Mutating a minibinder against a GNAT family acetyltransferase

The target is an acetyltransferase (GNAT) family protein from an unclassified Gillisia, or possibly one domain of it.

Target sequence: MSDLHYKRVSEDSELEEILKLQKRNLPEALTSKEMNSQGFVSLKYTFENLKDLNLEEAAIICKSDSGVVAYILAISKGSEISMPSLESLKAKLSKSLYKDKPISAYNYVLIGQVCVDKNYRQQGVFKSCYELYKHTFQNKYEFAVTFISDRNHRSLHAHKKLGFQFIYKYKGNDNEVWNIALLSW

Starting binder sequence: DSPFKNFNDQDREFYIHLVEQLYKSGDISEEEYQYIYDRLKTATAKEDLPFLEWLEKLLDKFYG

In silico complex, binder last:
């Protein structure tokens, strides 16, 4: 039984471990069956992207004896990191309503990406990471918001189970159907 | 019970989508899919909580 501990990123080696976990969970590393049932990540963050993001808001991670086994990114509404894919997501939040106002009118935190190593699933890691996420951000932001592919059934189910409110579904320019989900505190 | 708090039409469509994917993947039979679909179309948290909880366990088996 591995000891698991939950913390904010505090060193560059942890960002390198996030990249390794991301790589194993990109579509090119998975079969269609794995993507449909086990989940995947859609955006490809570089080390430089992660470093810049973490200087503004350190990510939540879970560590075991084997390294980083889960992460949840945190991207403030005012983040100025230059990533076209991230700018596209923020633009969508300006056009999507929550309680009759654009989501961009709220002080939100954008989750950006969440991933749990397949060997650490169904052990409460996803829930515990989000519990630390809520504790960390609940007095600073009004809610967390994320984008989940309609094909990522495990992610859809896991977020719904934790109480995320699925408020909007749309077809992106990539012919992918996306869900916007938010967690209020 | 967080997943079923304020169960509404968007929640209904969400669960129908996941159950449909289980059917398309061959994880449940056509008869099982039709039963769940018919129950979901009229389900409410007040009247159908045991069914919704059972459905959550089914989804957890495949997507948990």

All structures and binding effects described here are computed predictions, and none has been measured.

Mutant 1. Gln21→His, in the binder's first helix, is predicted to be advantageous. Glutamine rests against the target's His153, and histidine keeps that contact while also reaching the target's Asn36. The flat, polar ring plausibly fits between the two, although the binder's Asp11 and Tyr63 give up some packing elsewhere. This mutant replaces the starting design as the incumbent.

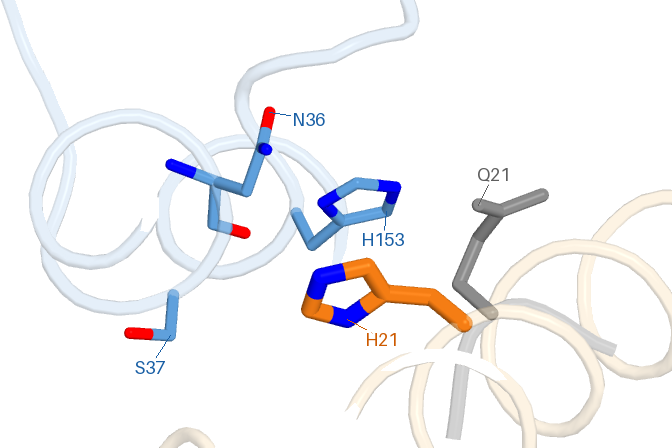
Gln21→His beside target residues Asn36, Ser37 and His153, with the old side chain gray, the new one orange and the target blue. The close-ups each come from a single predicted structure, whose polar contacts are dashed; the text follows the consensus of the predictions, so the two can differ.

Mutant 2. Asp11→Glu in the first helix, with Glu56→Asp and Asp60→Glu in the third, is predicted to be severely damaging. Glu11 keeps the salt bridge to the target's Lys160, and Glu60 still contacts the target's His157 and Lys161. The shorter Asp56 loses its hydrogen bond and packing with His157 and pairs with Lys161 instead. Every charge is conserved, so side-chain reach may matter, but no single mutation can be blamed. The incumbent stays.

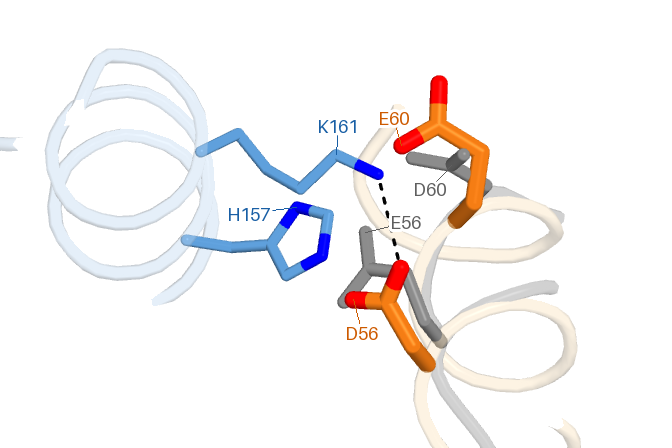
Asp60→Glu and Glu56→Asp with the target's His157 and Lys161.

Mutant 3. Glu47→Ser is predicted to be tolerated, with essentially no change. Neither side chain at this binder loop position makes steady contact with the target, which fits the indifference to losing a charge. The mutation is not carried forward.

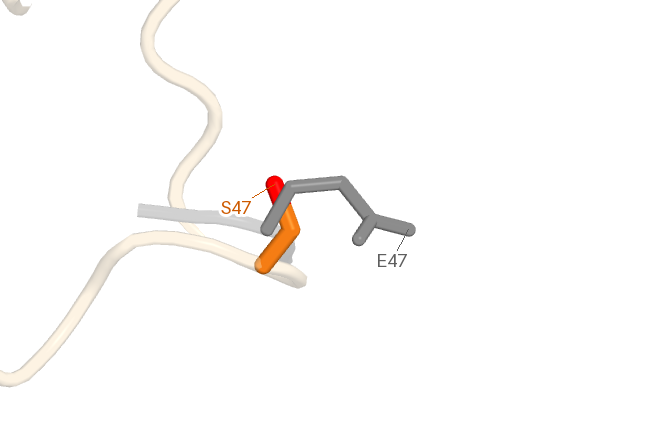
Glu47→Ser, with no target residue near enough to draw.

Mutant 4. Pro3→Ile, Gln10→Glu and His21→Asn together are predicted to be advantageous. In the binder's opening loop, Ile3 packs against the target's Lys161, where proline had no steady contact. Position 10 only grazes the target's Phe166 before and after. Asn21 still leans on the target's His153, and its amide now hydrogen-bonds to that residue and to the target's Asn36. Either the added packing or the polar contacts could account for the gain, and all three mutations enter the incumbent.

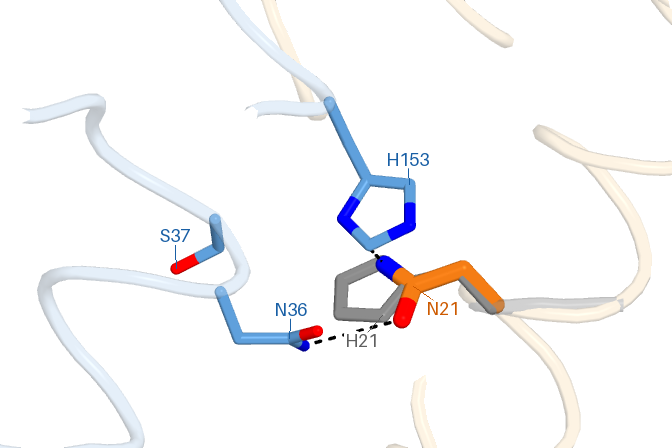
His21→Asn with the target's Asn36, Ser37 and His153.

Mutant 5. For Ser25→Asn, the prediction is a tolerated, neutral change. Serine in the binder's first helix brushes the target's Asn36, and asparagine extends this faint contact to the target's Lys33 and Ser37. The binder's Asn21 shifts its hydrogen bond from the side chain of Asn36 to the backbone. Such light contact at the rim seems to add little, and Ser25 remains.

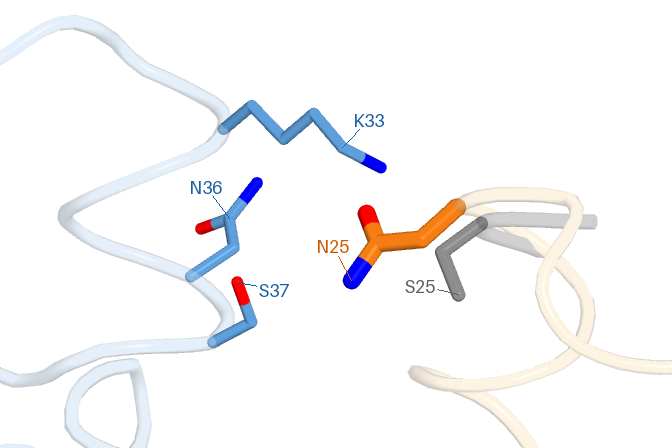
Ser25→Asn near the target's Lys33, Asn36 and Ser37.

Mutant 6. Combining Phe14→Leu, Leu18→Met and Tyr63→Ser is predicted to be highly damaging. In the incumbent, Phe14 lies against the target's Leu156, Lys160 and Phe166, while Leu18 covers its His153, Leu156 and His157. From the third helix, Tyr63 meets the target's Ser37, His153, Arg154 and His157. The mutant cannot be placed reliably on the target, so its new contacts are unknown. Removing two aromatic rings probably strips away much of the packing surface, and the set is dropped.

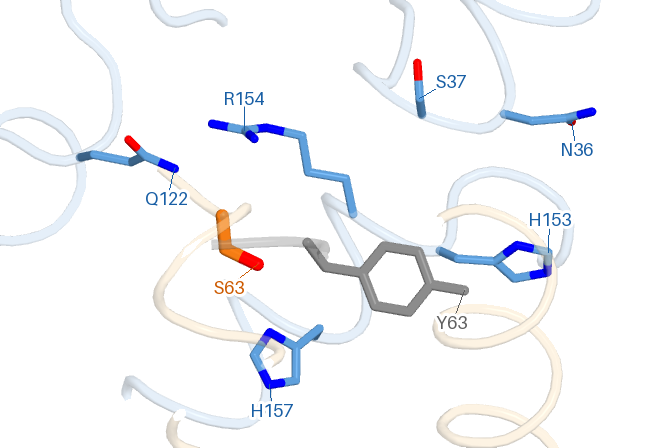
Tyr63→Ser with the target's Asn36, Ser37, Gln122, His153, Arg154 and His157.

Mutant 7. Asp11→Gln, Leu59→Ala and Lys61→Val are jointly predicted to be very damaging. The incumbent's Asp11 forms a salt bridge with the target's Lys160, Leu59 packs against the target's His157, and Lys61 only skims the target's Gln122. No dependable binding arrangement emerges for the mutant. Glutamine lacks the charge for the salt bridge and alanine lacks leucine's bulk, so either loss could contribute. None of the mutations is kept.

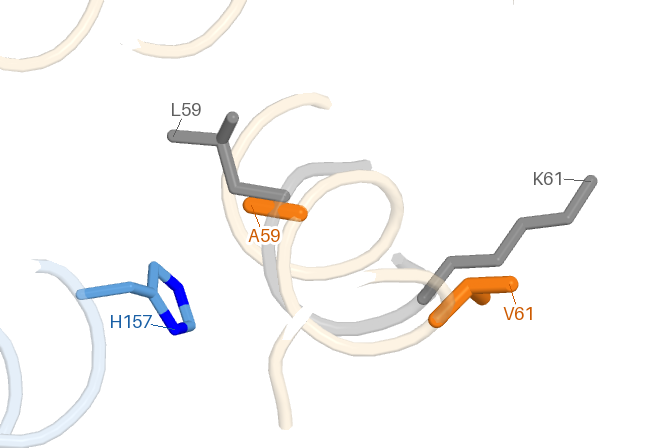
Leu59→Ala and Lys61→Val with the target's His157.

Mutant 8. The combination of His17→Tyr, Leu18→Met and Gly64→Glu is predicted to be strongly damaging. His17 hydrogen-bonds to the side chain and backbone of the target's Asp150 and to the target's His153. Tyr17 keeps the Asp150 bonds but only packs against His153, and Met18 touches the same residues as leucine. At the binder's tail, Glu64 retains a backbone hydrogen bond to the target's Gln122, loses one to its Arg154, and gains packing on Gln122 and a salt bridge to its Lys161.

Elsewhere, the binder's Asn21 loses its bond to the target's Asn36, and the binder's Asp60 no longer packs on the target's His157. These scattered losses may outweigh the gains, though the cause is not isolated. The incumbent is unchanged.

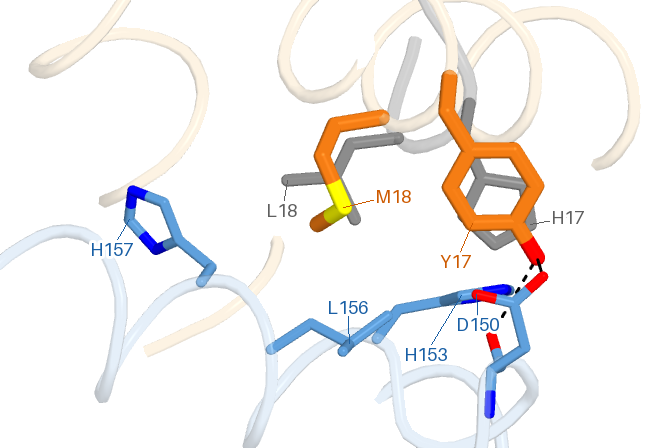
His17→Tyr and Leu18→Met with the target's Asp150, His153, Leu156 and His157.

Mutant 9. Leu40→Ile is predicted to be advantageous. The position lies in the binder's second helix, and neither residue touches the target steadily, so the contacts do not explain the gain. A subtle change in the binder's own packing is one possibility. Ile40 joins the incumbent.

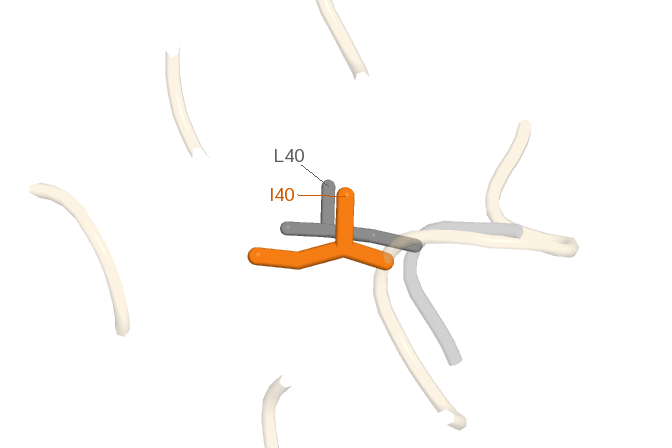
Leu40→Ile, with no target residue close enough to be shown.

Mutant 10. On its own, Leu59→Arg is predicted to be severely damaging. Leucine packs against the target's His157, whereas the arginine mutant finds no convincing position on the target. A long, positive side chain probably suits this snug site poorly, especially near the target's Lys160 and Lys161. Alanine here was also part of a poorly rated set in mutant 7, consistent with a need for hydrophobic bulk. Leu59 stays.

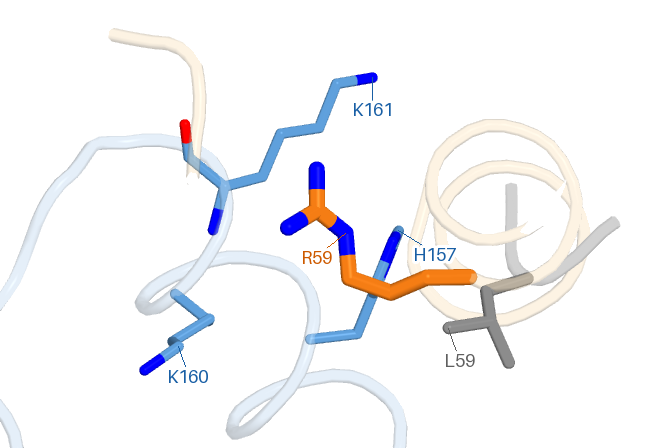
Leu59→Arg, laid onto the earlier design's pose, with the target's His157, Lys160 and Lys161.

Mutant 11. Asp60→Trp is predicted to be tolerated, leaving binding about level. Tryptophan gives up the salt bridge to the target's Lys161, but packs against that lysine and the target's Gln122, and keeps the backbone hydrogen bond to Gln122. The binder's Glu56 takes over the salt bridge, while its Gly64 loses a bond to Gln122. Gains and losses appear to cancel, and the incumbent keeps Asp60.

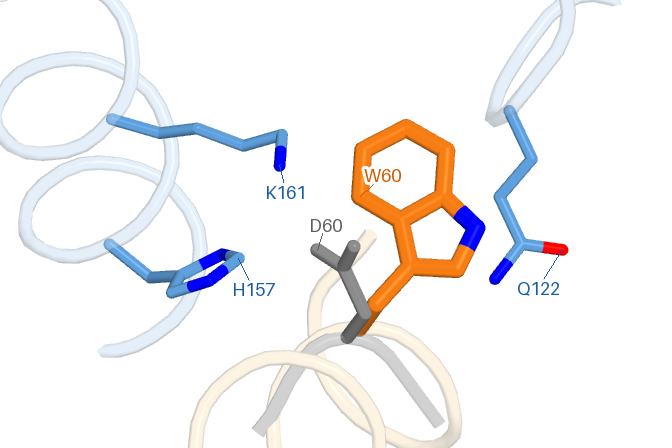
Asp60→Trp with the target's Gln122, His157 and Lys161.

Mutant 12. Phe14→Tyr, His17→Asn and Asn21→Tyr, all in the first helix, are predicted to be heavily damaging as a group. Tyr14 keeps phenylalanine's partners and adds the target's His157. Asn17 hydrogen-bonds to the target's Asp150 and His153 but lacks the packing that the histidine ring gave against both. Tyr21 packs on His153 and the target's Asn36, without asparagine's hydrogen bond to His153.

In the third helix, the binder's Glu56, Asp60 and Tyr63 each lose some contact, though Asp60 gains a bond to His157. The bulkier residues may shift how the binder sits, and the set is discarded.

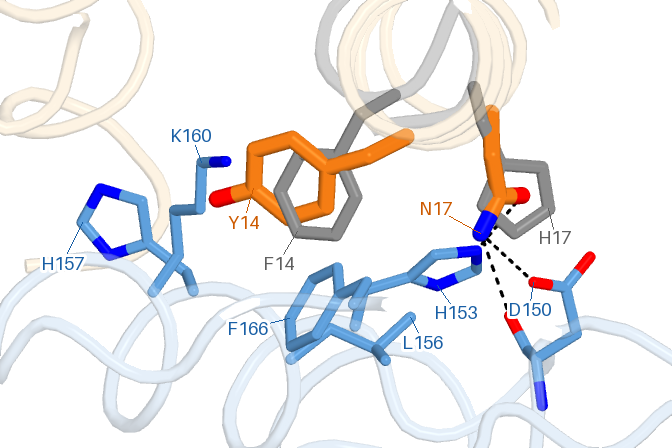
Phe14→Tyr and His17→Asn with the target's Asp150, His153, Leu156, His157, Lys160 and Phe166.

Mutant 13. With Leu18→Glu, Asn21→Gln and Tyr63→Ile, the predicted effect is severely damaging. The incumbent's Leu18, Asn21 and Tyr63 all converge on the target's His153, and the mutant's placement is too uncertain to read contacts from. Glutamate would put a charge against the target's hydrophobic Leu156, and isoleucine is unlikely to span the surface that tyrosine covers. Both are plausible causes, and the incumbent stands.

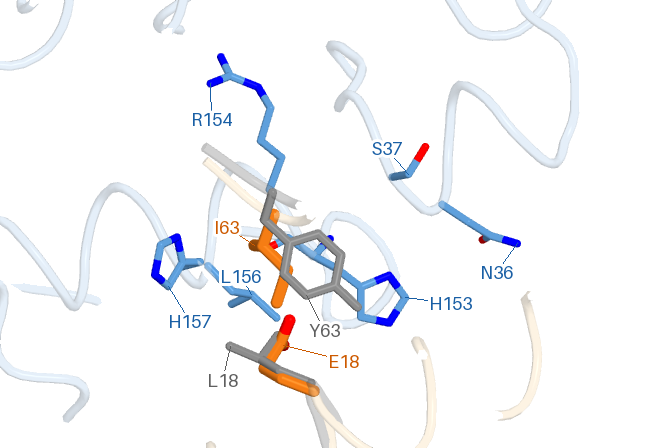
Tyr63→Ile and Leu18→Glu, laid onto the earlier design's pose, with the target's Asn36, Ser37, His153, Arg154, Leu156 and His157.

Mutant 14. His17→Tyr, Asn21→His and Ile40→Leu together are predicted to be very damaging. Tyr17 reproduces histidine's contacts with the target's Asp150 and His153. His21 packs on His153 but loses the hydrogen bond, Leu40 stays clear of the target, and the binder's Tyr63 slips off the target's Ser37. These modest changes do not fully explain so large a drop. The set undoes mutant 9 and part of mutant 4, and it shares Tyr17 with mutant 8, so several causes are possible. It is not retained.

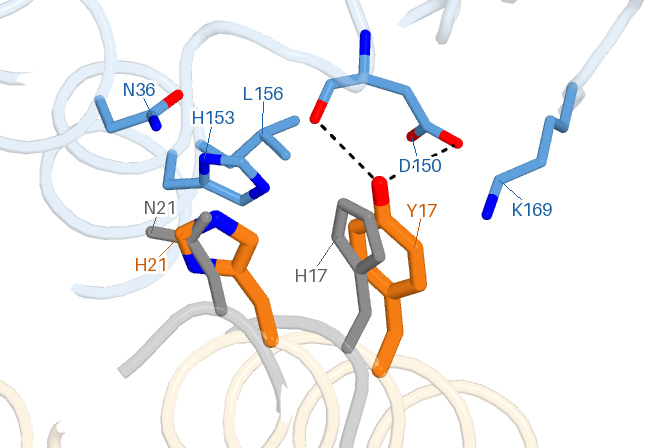
His17→Tyr and Asn21→His with the target's Asn36, Asp150, His153, Leu156 and Lys169.

Mutant 15. Glu56→Val is predicted to be tolerated, with no clear gain or loss. Valine abandons glutamate's hydrogen bond and packing with the target's His157 and rests against the target's Lys161. The binder's Asp60 now hydrogen-bonds to His157, which may compensate. Losing this glutamate's contact is therefore unlikely to explain mutant 2 by itself. The incumbent keeps Glu56.

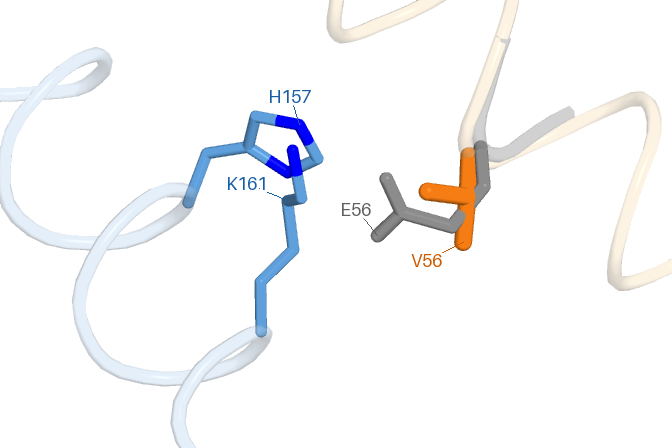
Glu56→Val with the target's His157 and Lys161.

The best design overall is mutant 9, which differs from the start by Pro3→Ile, Gln10→Glu, Gln21→Asn and Leu40→Ile. It is predicted to bind far better than the starting design, and its interface is modelled with confidence.

Final binder sequence: DSIFKNFNDEDREFYIHLVENLYKSGDISEEEYQYIYDRIKTATAKEDLPFLEWLEKLLDKFYG

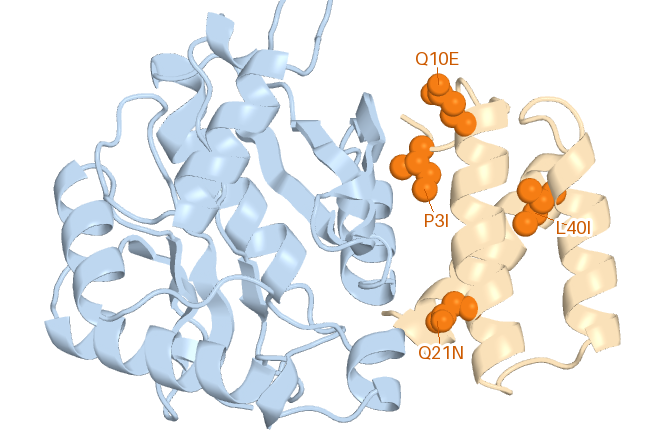
The whole final complex, with the target pale blue, the binder pale orange and the side chains that differ from the start as orange spheres.

Against this target, the predictions favor a binder whose first and third helices close around the target helix running from His153 to Lys161. The binder's Phe14, Leu18, Leu59 and Tyr63 carry the packing, which suggests aromatic rings at 14 and 63 and medium-sized hydrophobic side chains at 18 and 59. Only Leu59 was changed alone, so the case for the others rests on combinations.

Around this core, the favored binder residues are His17, to bond with and pack on the target's Asp150, and a compact polar side chain such as Asn21 beside the target's His153. The binder's Asp11 and Tyr15 engage the target's Lys160, and its Ile3 lies against the target's Lys161. Binder positions 56 and 60 each accept an uncharged replacement, apparently because the remaining acid steps in, while 25 and 47 each tolerate the swap tried. Isoleucine is preferred at 40, away from the interface.

The predictions argue against arginine at binder position 59. Less specifically, they disfavor combinations that shrink the packing residues or add charge to them, replace His17, or alter the lengths of the interface acids all at once.